# Reading an antibody interface on a DUF4258 domain, one mutant at a time

The target was a DUF4258 domain-containing protein from Archaea, and the binder was an antibody Fv, a VH domain paired with a VL domain. Everything here was computed, not measured: both the complexes and the judgments of binding came from models.

Target: MIINEVSIRNPIKKKLRFKHGINEEEINEVLLNNKPIFKKSRGLYLSIGFKQKYLTIIFSYDKINKMANIITAYPSSKWQINLYKEMKK

Starting design: VH: QVQLQQSGAELVKPGASVKISCKASGVSYKFYLMNWVKQRPGKGLEWIGQIMPSFGITNYNGKFKGKATLTADKSSSTAYMQLSSLSSEDSAVYFCARAEAGAYTQKMIYWGQGTSVTVSS VL: DIQMTQTTSSLSASLGDRVTISCRASQDIGKSLNWYQQKPDGTVKLLIYYTSKLQSGVPSRFSGSGSGTDYSLTISNLEQEDIATYFCQQDYGAVPTFGGGTKLEIK

Predicted starting complex, target first:
């Protein structure tokens, strides 16, 4: 999967920052630069990647613009970190 | 807000399989984890595993791999647990318990009423 | 797996008392500790999550504290409806585990 751009609507940005302590730069770094893993289901993607911490990011994907439209993100749980490590083998 | 209704009690013979259902009703966040928990009479609670229905991702307690199989039907908001090769050790009350993804912890907020499984010889 | 120990399996107290239930983890769990109440009819309810955060709809007489390996649940001004078994549970590790439970009875 190729992601050229990340889009986060303002209400979601506020929620992620105040509820989870996650800013847009962290999401961009994970999705654009840090080779996350992906799981797909019915037009949605769940990704797990590492910056300074493991993040789980759920997004819809615009194939035409190669854009990830962020739905939510949060610090990954231990089992999600283990899933990431297993899929990277 | 969310209510979990489990299928009724099961009386089964050793070696058989059973499938327990857990149906959610009410307004719910679609990125949730359905957990399953075993309680033997007078015993504590054991976590069996969880499924994230939106993505079909499962995570099992290694103790229950090969014993329990977790599935979900998103269209009916129902999660299932199948227990195979039943023995007397499998006689217990089984709970489904729902956690929301993205919370501080994966806390189990909503619990089903429990399903009693009795394996008779 | 992370072992959770509740050394007190049964506890008797009077109405209006302040009761503390202890829970110890086999390793540092970073405050990823939840408390559940199981009523005599078998119904289970989340009380406290992340050590000290009160779940919505839970009376404020319930409180939690702790860090590292040592955690506690405190019930102030004990009421008849608080007759139950109380379980701690960690969700720090890949496999959530529960304490053995502390049954609270009112004399």
């Amino acid at each position: 999967m190729i992601i050229n751009e990340v889009s986060i609507r303002n209400p979601i940005k506020k929620k992620l920052r105040f509820k989870h302590g996650i800013n847009e730069e962290e999401i961009n770094e994970v999705l654009l630069n840090n080779k996350p893993i992906f799981k797909k289901s019915r037009g949605l993607y769940l990704s797990i990647g590492f910056k300074q911490k493991y993040l789980t990011i759920i997004f819809s994907y615009d194939k035409i613009n190669k854009m990830a439209n962020i739905i939510t993100a949060y610090p990954s749980s231990k089992w999600q970190i283990n899933l990431y490590k297993e899929m990277k083998k | 807000q969310v209510q979990l209704q489990q299928s009724g009690a099961e009386l089964v013979k050793p070696g058989a399989s059973v499938k327990i259902s857990c149906k959610a009703s009410g307004v719910s966040y679609k990125f949730y984890l359905m957990n399953w928990v075993k309680q033997r009479p007078g015993k504590g609670l054991e976590w069996i595993g969880q499924i994230m229905p939106s993505f079909g991702i499962t995570n099992y307690n290694g103790k229950f791999k090969g014993k329990a199989t977790l599935t979900a039907d998103k269209s009916s908001s129902t999660a299932y647990m199948q227990l195979s090769s039943l023995s007397s050790e499998d006689s217990a009350v089984y709970f489904c318990a729902r956690a929301e993804a993205g919370a501080y912890t994966q806390k189990m907020i909503y619990w089903g009423q429990g399903t009693s499984v009795t394996v008779s010889s | 797996d992370i072992q959770m120990t509740q050394t007190t399996s049964s506890l008797s107290a009077s109405l209006g008392d302040r009761v503390t239930i202890s829970c110890r983890a086999s390793q540092d769990i970073g405050k990823s500790l939840n408390w559940y109440q199981q009523k005599p009819d078998g119904t289970v309810k989340l009380l406290i999550y992340y050590t000290s955060k009160l779940q919505s709809g839970v009376p404020s007489r319930f409180s939690g504290s702790g860090s590292g390996t040592d955690y506690s649940l405190t019930i102030s001004n004990l009421e008849q409806e608080d007759i139950a078994t109380y379980f701690c549970q960690q969700d720090y590790g890949a496999v959530p585990t529960f304490g053995g439970g502390t049954k609270l009875e009112i004399k």

Residues are numbered sequentially along each chain. In the starting model, VH supplied the main contacts. F55, in CDR-H2, lay against a patch of target strand formed by S41, L44, Y45, L46 and I58. F31 in CDR-H1 covered L44, I58 and I71 beside it. Nearby, M52 packed on L46, while I57 reached K39, L46 and W79. The target's W79, on a helix, was also met by L33, Q50 and N59, with Q50 adding a hydrogen bond. A101 in CDR-H3 packed on Y74. At the edge, the backbone of S54 and the framework residue K74 each hydrogen-bonded to S41, though K74 also brought its positive charge close to the target's R42.

## 1. VH L33D + S54Y

The first mutant changed two VH residues. L33, in CDR-H1, packed on the target's W79. S54, in CDR-H2, offered only a backbone hydrogen bond to S41.

Versus the parent, L33D + S54Y was predicted to bind far better, and it became the new parent. D33 still packed on W79 and now hydrogen-bonded to it. Y54 made backbone hydrogen bonds to S41 and R42, used its side chain to hydrogen-bond to the backbone of R42, and packed on R42 and L44. The likely gain was polar contact added without giving up packing, but the two substitutions came together and cannot be credited separately.

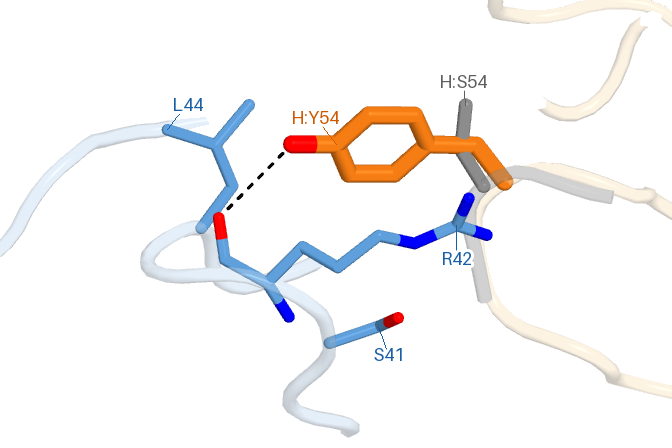
VH S54Y beside target residues S41, R42 and L44, with the old side chain in gray, the new one in orange and the target's residues in blue. Throughout, dashed lines are the polar contacts of just the one model drawn; the text counts only contacts that most of the models share.

## 2. VH Y54R

This mutant replaced the new Y54, with its hydrogen bonds to S41 and R42 and its packing on R42 and L44, with arginine.

Applied to the parent, Y54R was predicted to disfavor binding strongly, so the parent stayed. The model found no reliable placement for R54, so its contacts cannot be read. A plausible reason is charge: arginine brings a positive group toward the target's own R42 and gives up tyrosine's aromatic ring.

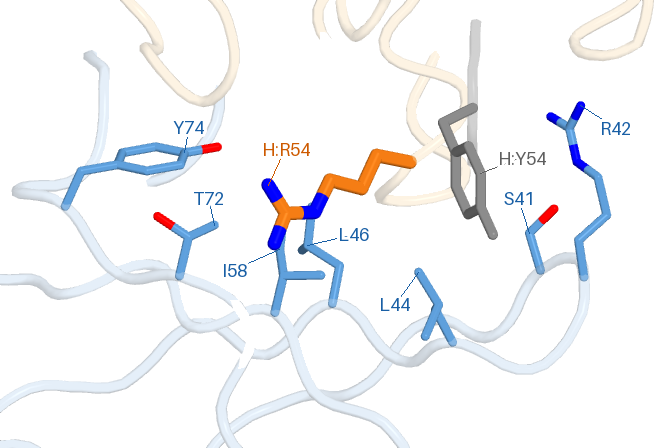
VH Y54R laid onto the earlier design's pose, near target residues including S41, R42 and L44.

## 3. VH F31Y + Y54L

Two VH substitutions were combined here. F31 packed on L44, I58 and T72 of the target, and Y54 held S41, R42 and L44 as before.

Scoring F31Y + Y54L suggested much poorer predicted binding to the target, and the parent was kept. Y31 still packed on I58 and T72 but lost L44. L54 kept only its backbone hydrogen bond to S41. Leucine cannot form tyrosine's side-chain hydrogen bond, which may have contributed, although the pairing leaves the share of each change open.

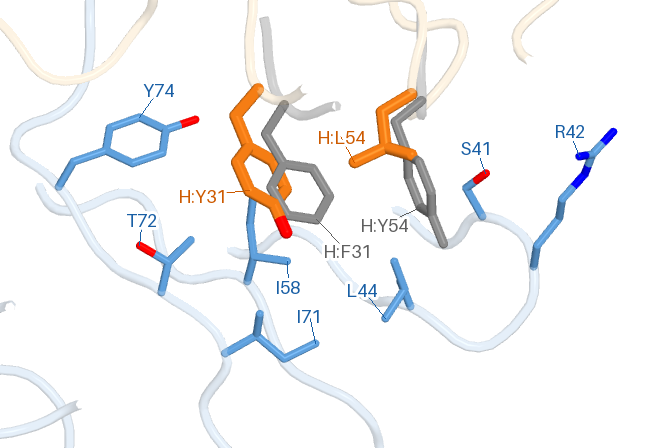
VH F31Y and Y54L near target residues including S41, R42, L44, I58 and T72.

## 4. VH P53D + Y54I

P53, next to Y54 in CDR-H2, made a backbone hydrogen bond to the target's R42. This mutant changed it to aspartate and also turned Y54, with its contacts to S41, R42 and L44, into isoleucine.

Versus the parent, P53D + Y54I was predicted to bind far worse, and it was set aside. D53 made no lasting contact, despite a charge opposite to that of R42. I54 kept only the backbone hydrogen bond to S41. F55 gained packing on K39 and K40, and I57 gained packing on L83, but these did not offset the loss. Isoleucine's lack of a polar group may be part of the reason.

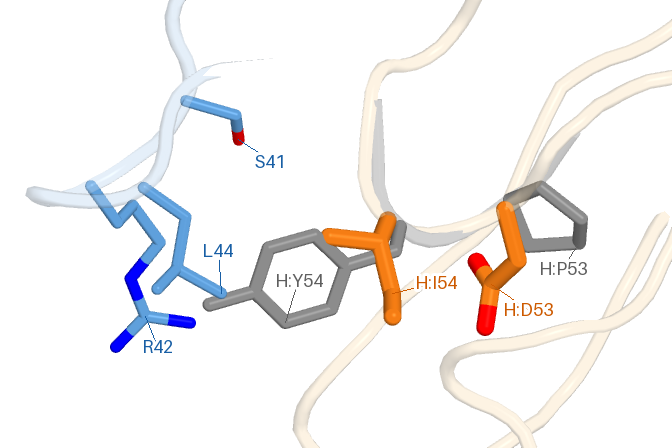
VH P53D and Y54I near target residues S41, R42 and L44.

## 5. VH D33G + VL A94G

On VH, D33 hydrogen-bonded to W79 and packed on it. On VL, A94 in CDR-L3 only grazed the target's N82. Both became glycine.

Applied to the parent, D33G + A94G was predicted to disfavor binding, and the parent remained. G33 made no lasting contact, and G94 still only brushed N82. Q50 regained its hydrogen bond to W79, while the backbone hydrogen bond from VL Y92 to K78 disappeared. Glycine has no side chain with which to replace what D33 did, a likely factor, though the VL change was not tested apart.

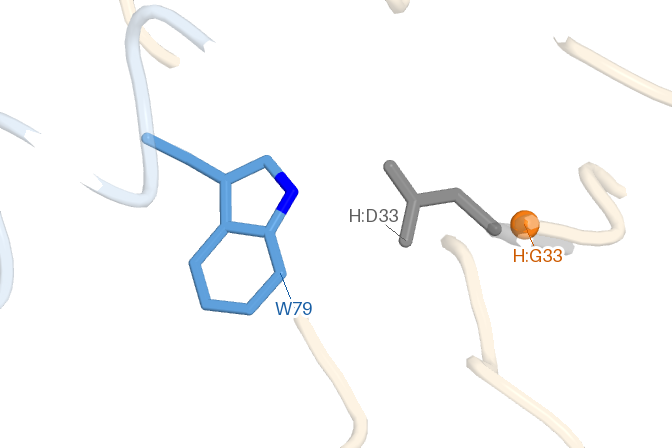
VH D33G beside target residue W79.

## 6. VL G93T

This mutant made one VL substitution. G93, in CDR-L3, sat at the margin of the interface and made only slight contact with K78.

Scoring G93T suggested better predicted binding to the target, and the mutant became the new parent. T93 itself still only skimmed K78. The visible change was next door, where A94 now packed on W79. That may have helped, but the contacts do not fully explain the gain.

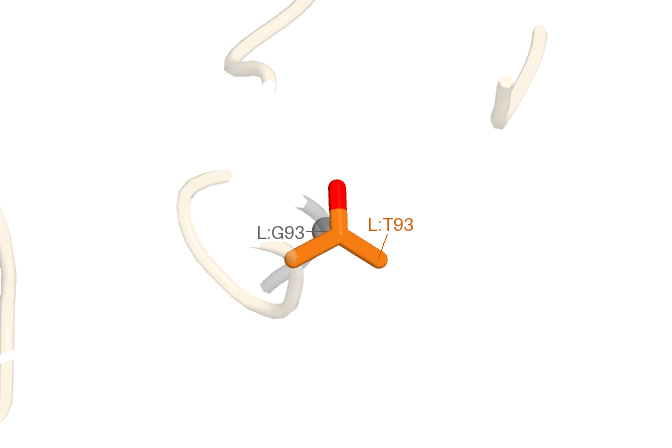
VL G93T, with no target residue close enough to be drawn.

## 7. VL D91G + A94L

Two more CDR-L3 residues changed. D91 lay at the fringe near K78, and A94 packed on K78 and W79.

Versus the parent, D91G + A94L was predicted to bind better, and it was carried forward. G91 stayed at the fringe. L94 packed on W79 and N82, no longer on K78. Leucine's larger nonpolar side chain suits the aromatic surface of W79, a reasonable inference for part of the gain. What D91G contributed is unknown.

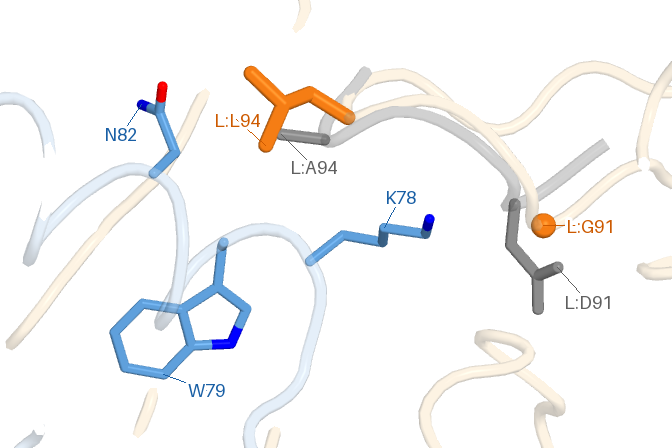
VL D91G and A94L near target residues K78, W79 and N82.

## 8. VH Y54K + VL L94R

In the parent, Y54 packed on S41, R42 and L44, hydrogen-bonded through its backbone to S41, and reached the backbone of R42 with its side chain. L94 packed on W79 and N82. This mutant made the first lysine and the second arginine.

Applied to the parent, Y54K + L94R was predicted to disfavor binding strongly, and it was dropped. K54 had no lasting contact, and R94 kept W79 but lost N82. The hydrogen bonds from Q50 to W79 and from the Y92 backbone to K78 also went. Both new side chains put positive charge near target residues of like charge, R42 and K78, which probably hurt.

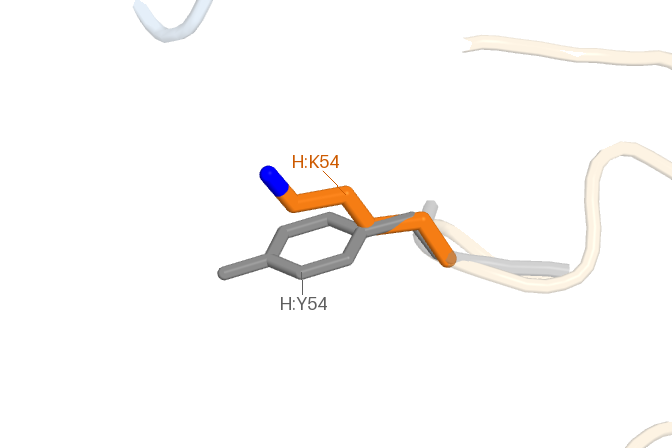
VH Y54K, with the old binder laid onto the new pose and no target residue close enough to be drawn.

## 9. VH P53W + G102A

P53 made its backbone hydrogen bond to R42, while G102, in CDR-H3, passed close to Y74 and P75 with only slight contact. The substitutions gave tryptophan and alanine.

Scoring P53W + G102A suggested much poorer predicted binding to the target, and the parent stayed. W53 made no lasting contact, while A102 packed on Y74 and I57 gained L83. Elsewhere, Q50 lost its hydrogen bond to W79, F55 lost K39, and K74 lost a backbone hydrogen bond to R42. Tryptophan's bulk may have been hard to fit at position 53, but the two changes cannot be separated.

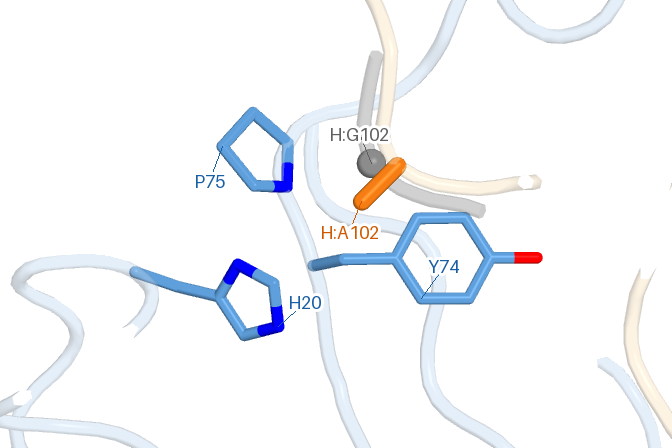
VH G102A near target residues H20, Y74 and P75.

## 10. VH M52A

M52, in CDR-H2, packed on L46 and W79, bridging the strand patch and the helix. This mutant trimmed it to alanine.

Versus the parent, M52A was predicted to bind worse, and it was not kept. A52 still touched W79 but no longer reached L46. F55 lost its packing on K39 and K40, and N59 lost W79. With a single substitution, the inference is direct: alanine is probably too small to fill methionine's nonpolar role.

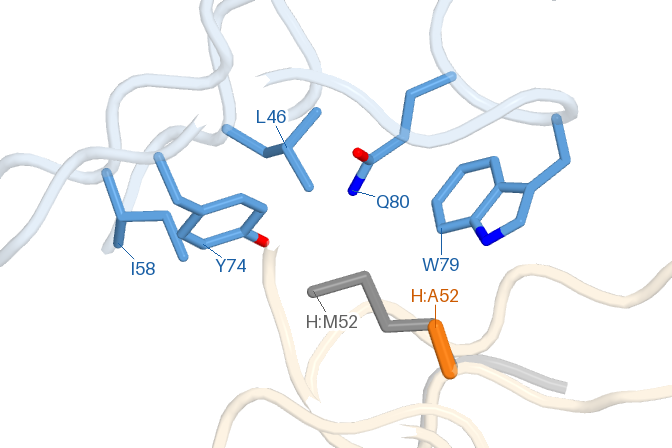
VH M52A near target residues including L46 and W79.

## 11. VH F55Y

F55 was at the heart of the interface, packed on K39, K40, S41, L44, Y45, L46 and I58. Tyrosine keeps the ring and adds a hydroxyl.

Applied to the parent, F55Y was predicted to disfavor binding strongly, so the parent remained. No reliable placement emerged for Y55, so no new contacts can be described. The likely problem was a polar group added among nonpolar neighbors such as L44, L46 and I58.

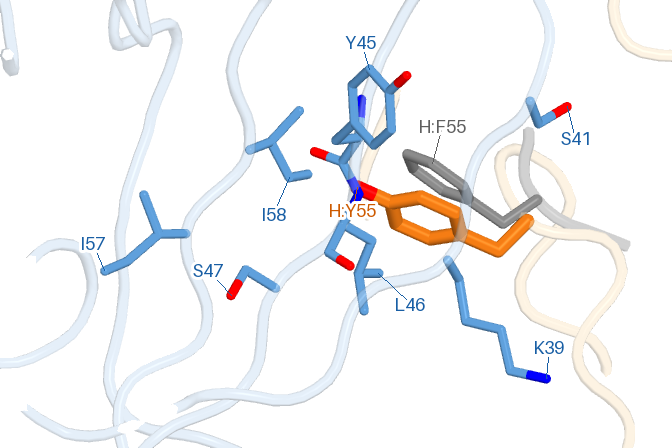
VH F55Y laid onto the earlier design's pose, near target residues including L46 and I58.

## 12. VH G102Y

G102 was changed again, this time alone. It had only brushed Y74 and P75, and tyrosine gave it a large aromatic side chain.

Scoring G102Y suggested much poorer predicted binding to the target, and the parent stood. Yet Y102 hydrogen-bonded to K19 and packed on K19, H20 and Y74, and I57 gained L83. The contacts alone would not have foretold this result. Perhaps the added bulk cost more than its contacts returned.

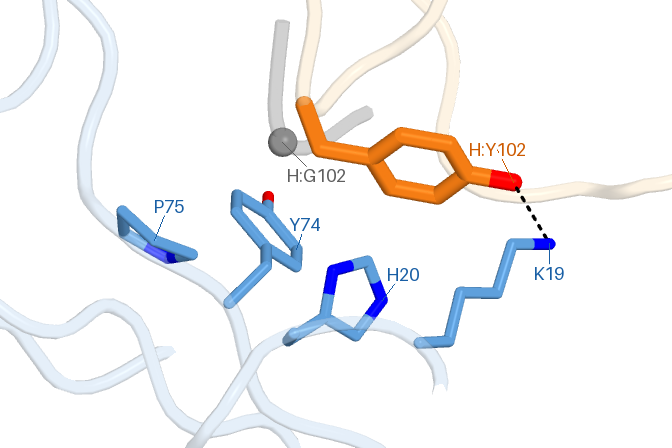
VH G102Y near target residues K19, H20, Y74 and P75.

## 13. VH F55W

Here F55, with its broad packing across the strand patch, became the larger tryptophan.

Versus the parent, F55W was predicted to bind far worse, and it was rejected. W55 kept K39, S41, L46 and I58 but lost K40, L44 and Y45. Y54 gained a side-chain hydrogen bond to the backbone of S41, while backbone hydrogen bonds from K74 to R42 and from Y92 to K78 were lost. Tryptophan was probably too large for the space phenylalanine filled.

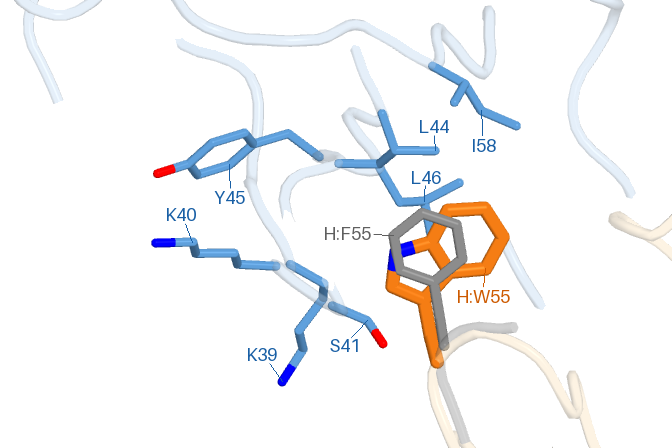
VH F55W near target residues including K39, S41, L44, L46 and I58.

## 14. VH P53Y + VL L94T

P53 contributed its backbone hydrogen bond to R42, and L94 its packing on W79 and N82. They became tyrosine and threonine.

Applied to the parent, P53Y + L94T was predicted to disfavor binding strongly, and the parent was retained. Y53 made no lasting contact. T94 packed on K78 and W79 but lost N82. F55 lost K39, and K74 lost its backbone hydrogen bond to R42. Threonine offers less nonpolar surface than leucine, one possible factor among several.

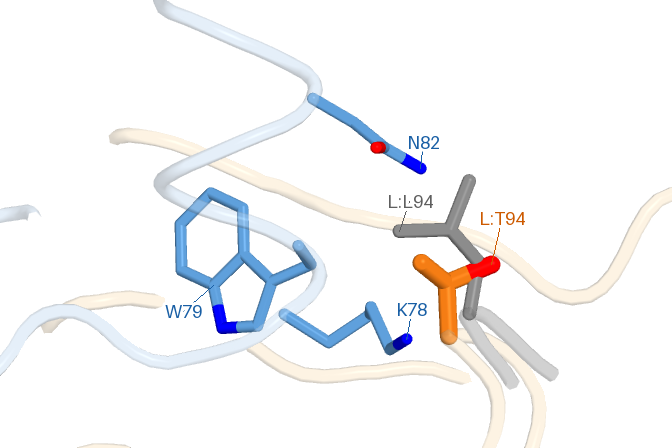
VL L94T near target residues K78, W79 and N82.

## 15. VH F31L + VL Y92T

F31 packed on L44, I58, I71 and T72, and Y92 in CDR-L3 gave a backbone hydrogen bond to K78. This mutant made them leucine and threonine.

Scoring F31L + Y92T suggested poorer predicted binding to the target, and the parent stayed. L31 packed only on I58, and T92 merely skimmed K78. Leucine lacks phenylalanine's broad ring, which may explain the narrower coverage, but the two losses arrived together.

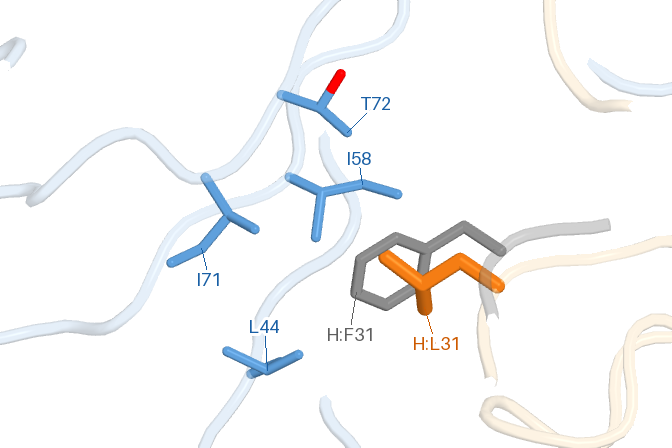
VH F31L near target residues L44, I58, I71 and T72.

## 16. VH Y54H + I57L

Y54 held S41, R42 and L44, and I57 packed on K39 and W79. The substitutions were histidine and leucine.

Versus the parent, Y54H + I57L was predicted to bind far worse, and it went no further. H54 hydrogen-bonded to S41 through both backbone and side chain and packed on R42 and L44, but lost the bond to the backbone of R42. L57 kept the same partners as I57, and Q50 lost its hydrogen bond to W79. Histidine's smaller ring may be a poorer substitute for tyrosine, though so many surviving contacts leave the size of the drop poorly explained.

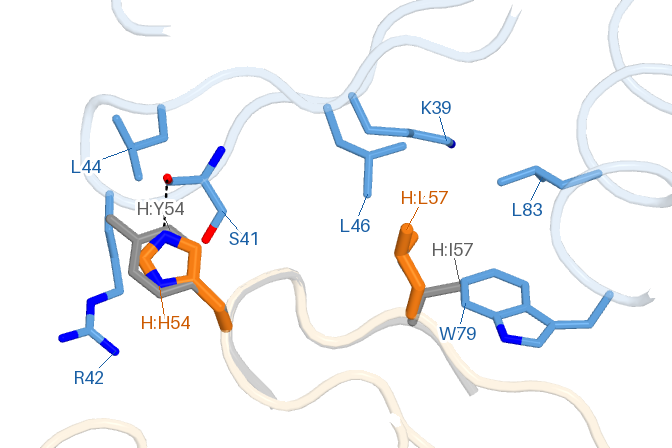
VH Y54H and I57L near target residues including K39, S41, R42, L44 and W79.

## 17. VH I57Q + G102L

I57 again packed on K39 and W79, and G102 again lay lightly against Y74 and P75. They became glutamine and leucine.

Applied to the parent, I57Q + G102L was predicted to disfavor binding strongly, and it was discarded. Neither new residue had a reliable placement. Glutamine's polarity and leucine's added bulk are both plausible causes, and this mutant cannot tell them apart.

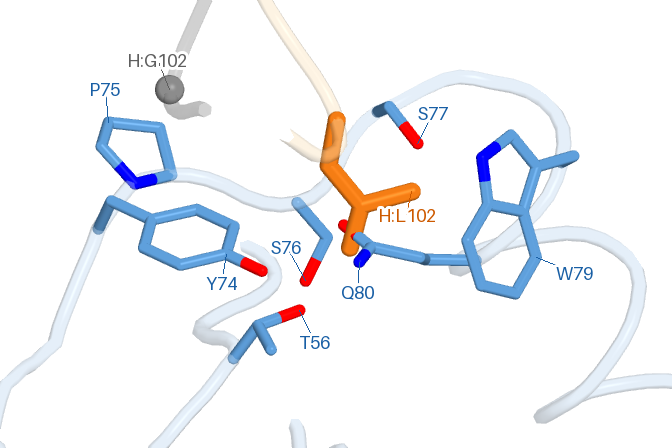
VH G102L laid onto the earlier design's pose, near target residues including Y74, P75 and W79.

## 18. VH Y29R + Y54S

Y29, in CDR-H1, lightly touched T72 and Y74. It became arginine, while Y54, with its contacts to S41, R42 and L44, returned to the serine of the starting design.

Scoring Y29R + Y54S suggested much poorer predicted binding to the target, and the parent held. Again the model gave no reliable placement for either residue. Serine is too small to replace tyrosine's ring, a likely contributor, but the effect of Y29R was not isolated.

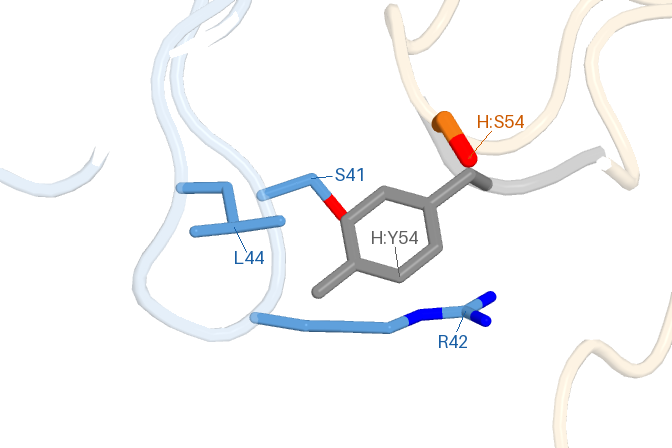
VH Y54S laid onto the earlier design's pose, near target residues S41, R42 and L44.

## The final design

The best design was the mutant from section 7, carrying L33D and S54Y on VH with D91G, G93T and A94L on VL. It was predicted to bind far better than the starting design, and its modeled interface was a confident one.

Final design: VH: QVQLQQSGAELVKPGASVKISCKASGVSYKFYDMNWVKQRPGKGLEWIGQIMPYFGITNYNGKFKGKATLTADKSSSTAYMQLSSLSSEDSAVYFCARAEAGAYTQKMIYWGQGTSVTVSS VL: DIQMTQTTSSLSASLGDRVTISCRASQDIGKSLNWYQQKPDGTVKLLIYYTSKLQSGVPSRFSGSGSGTDYSLTISNLEQEDIATYFCQQGYTLVPTFGGGTKLEIK

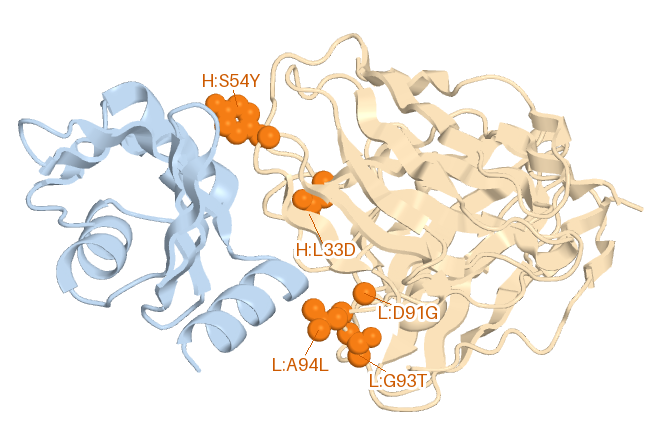
The whole final complex, with the target in pale blue, the binder in pale orange and the side chains that differ from the start as orange spheres.

## What this target wants from a binder

The predictions favored a nonpolar core on the strand patch, led by phenylalanine at VH 55. Tested alone, both tyrosine and tryptophan there were predicted to be far worse, so polarity and extra size each look risky. Methionine at VH 52 deserves its bulk, since alanine alone weakened predicted binding. Phenylalanine at VH 31 and isoleucine at VH 57 also appear worth keeping, but their replacements were tested only alongside other changes.

At the patch's edge, the predictions favored tyrosine at VH 54, which combines an aromatic ring with a hydrogen bond to the backbone of R42. Arginine alone was far worse, and every other replacement tried fell in mutants that fared just as badly. Positive charge facing R42 is best avoided. Proline at VH 53 contributes through its backbone, and no mutant that replaced it did well, though none tested it alone.

Around W79, aspartate at VH 33 and leucine at VL 94 look favorable, one pairing a hydrogen bond with packing and the other adding nonpolar surface. Both lessons rest on combined changes. Threonine at VL 93 helped on its own, for reasons the contacts leave unclear. Finally, VH 102 is best left as glycine: tyrosine alone was predicted to be far worse even though it gained contacts, a reminder that more contact does not always mean better predicted binding.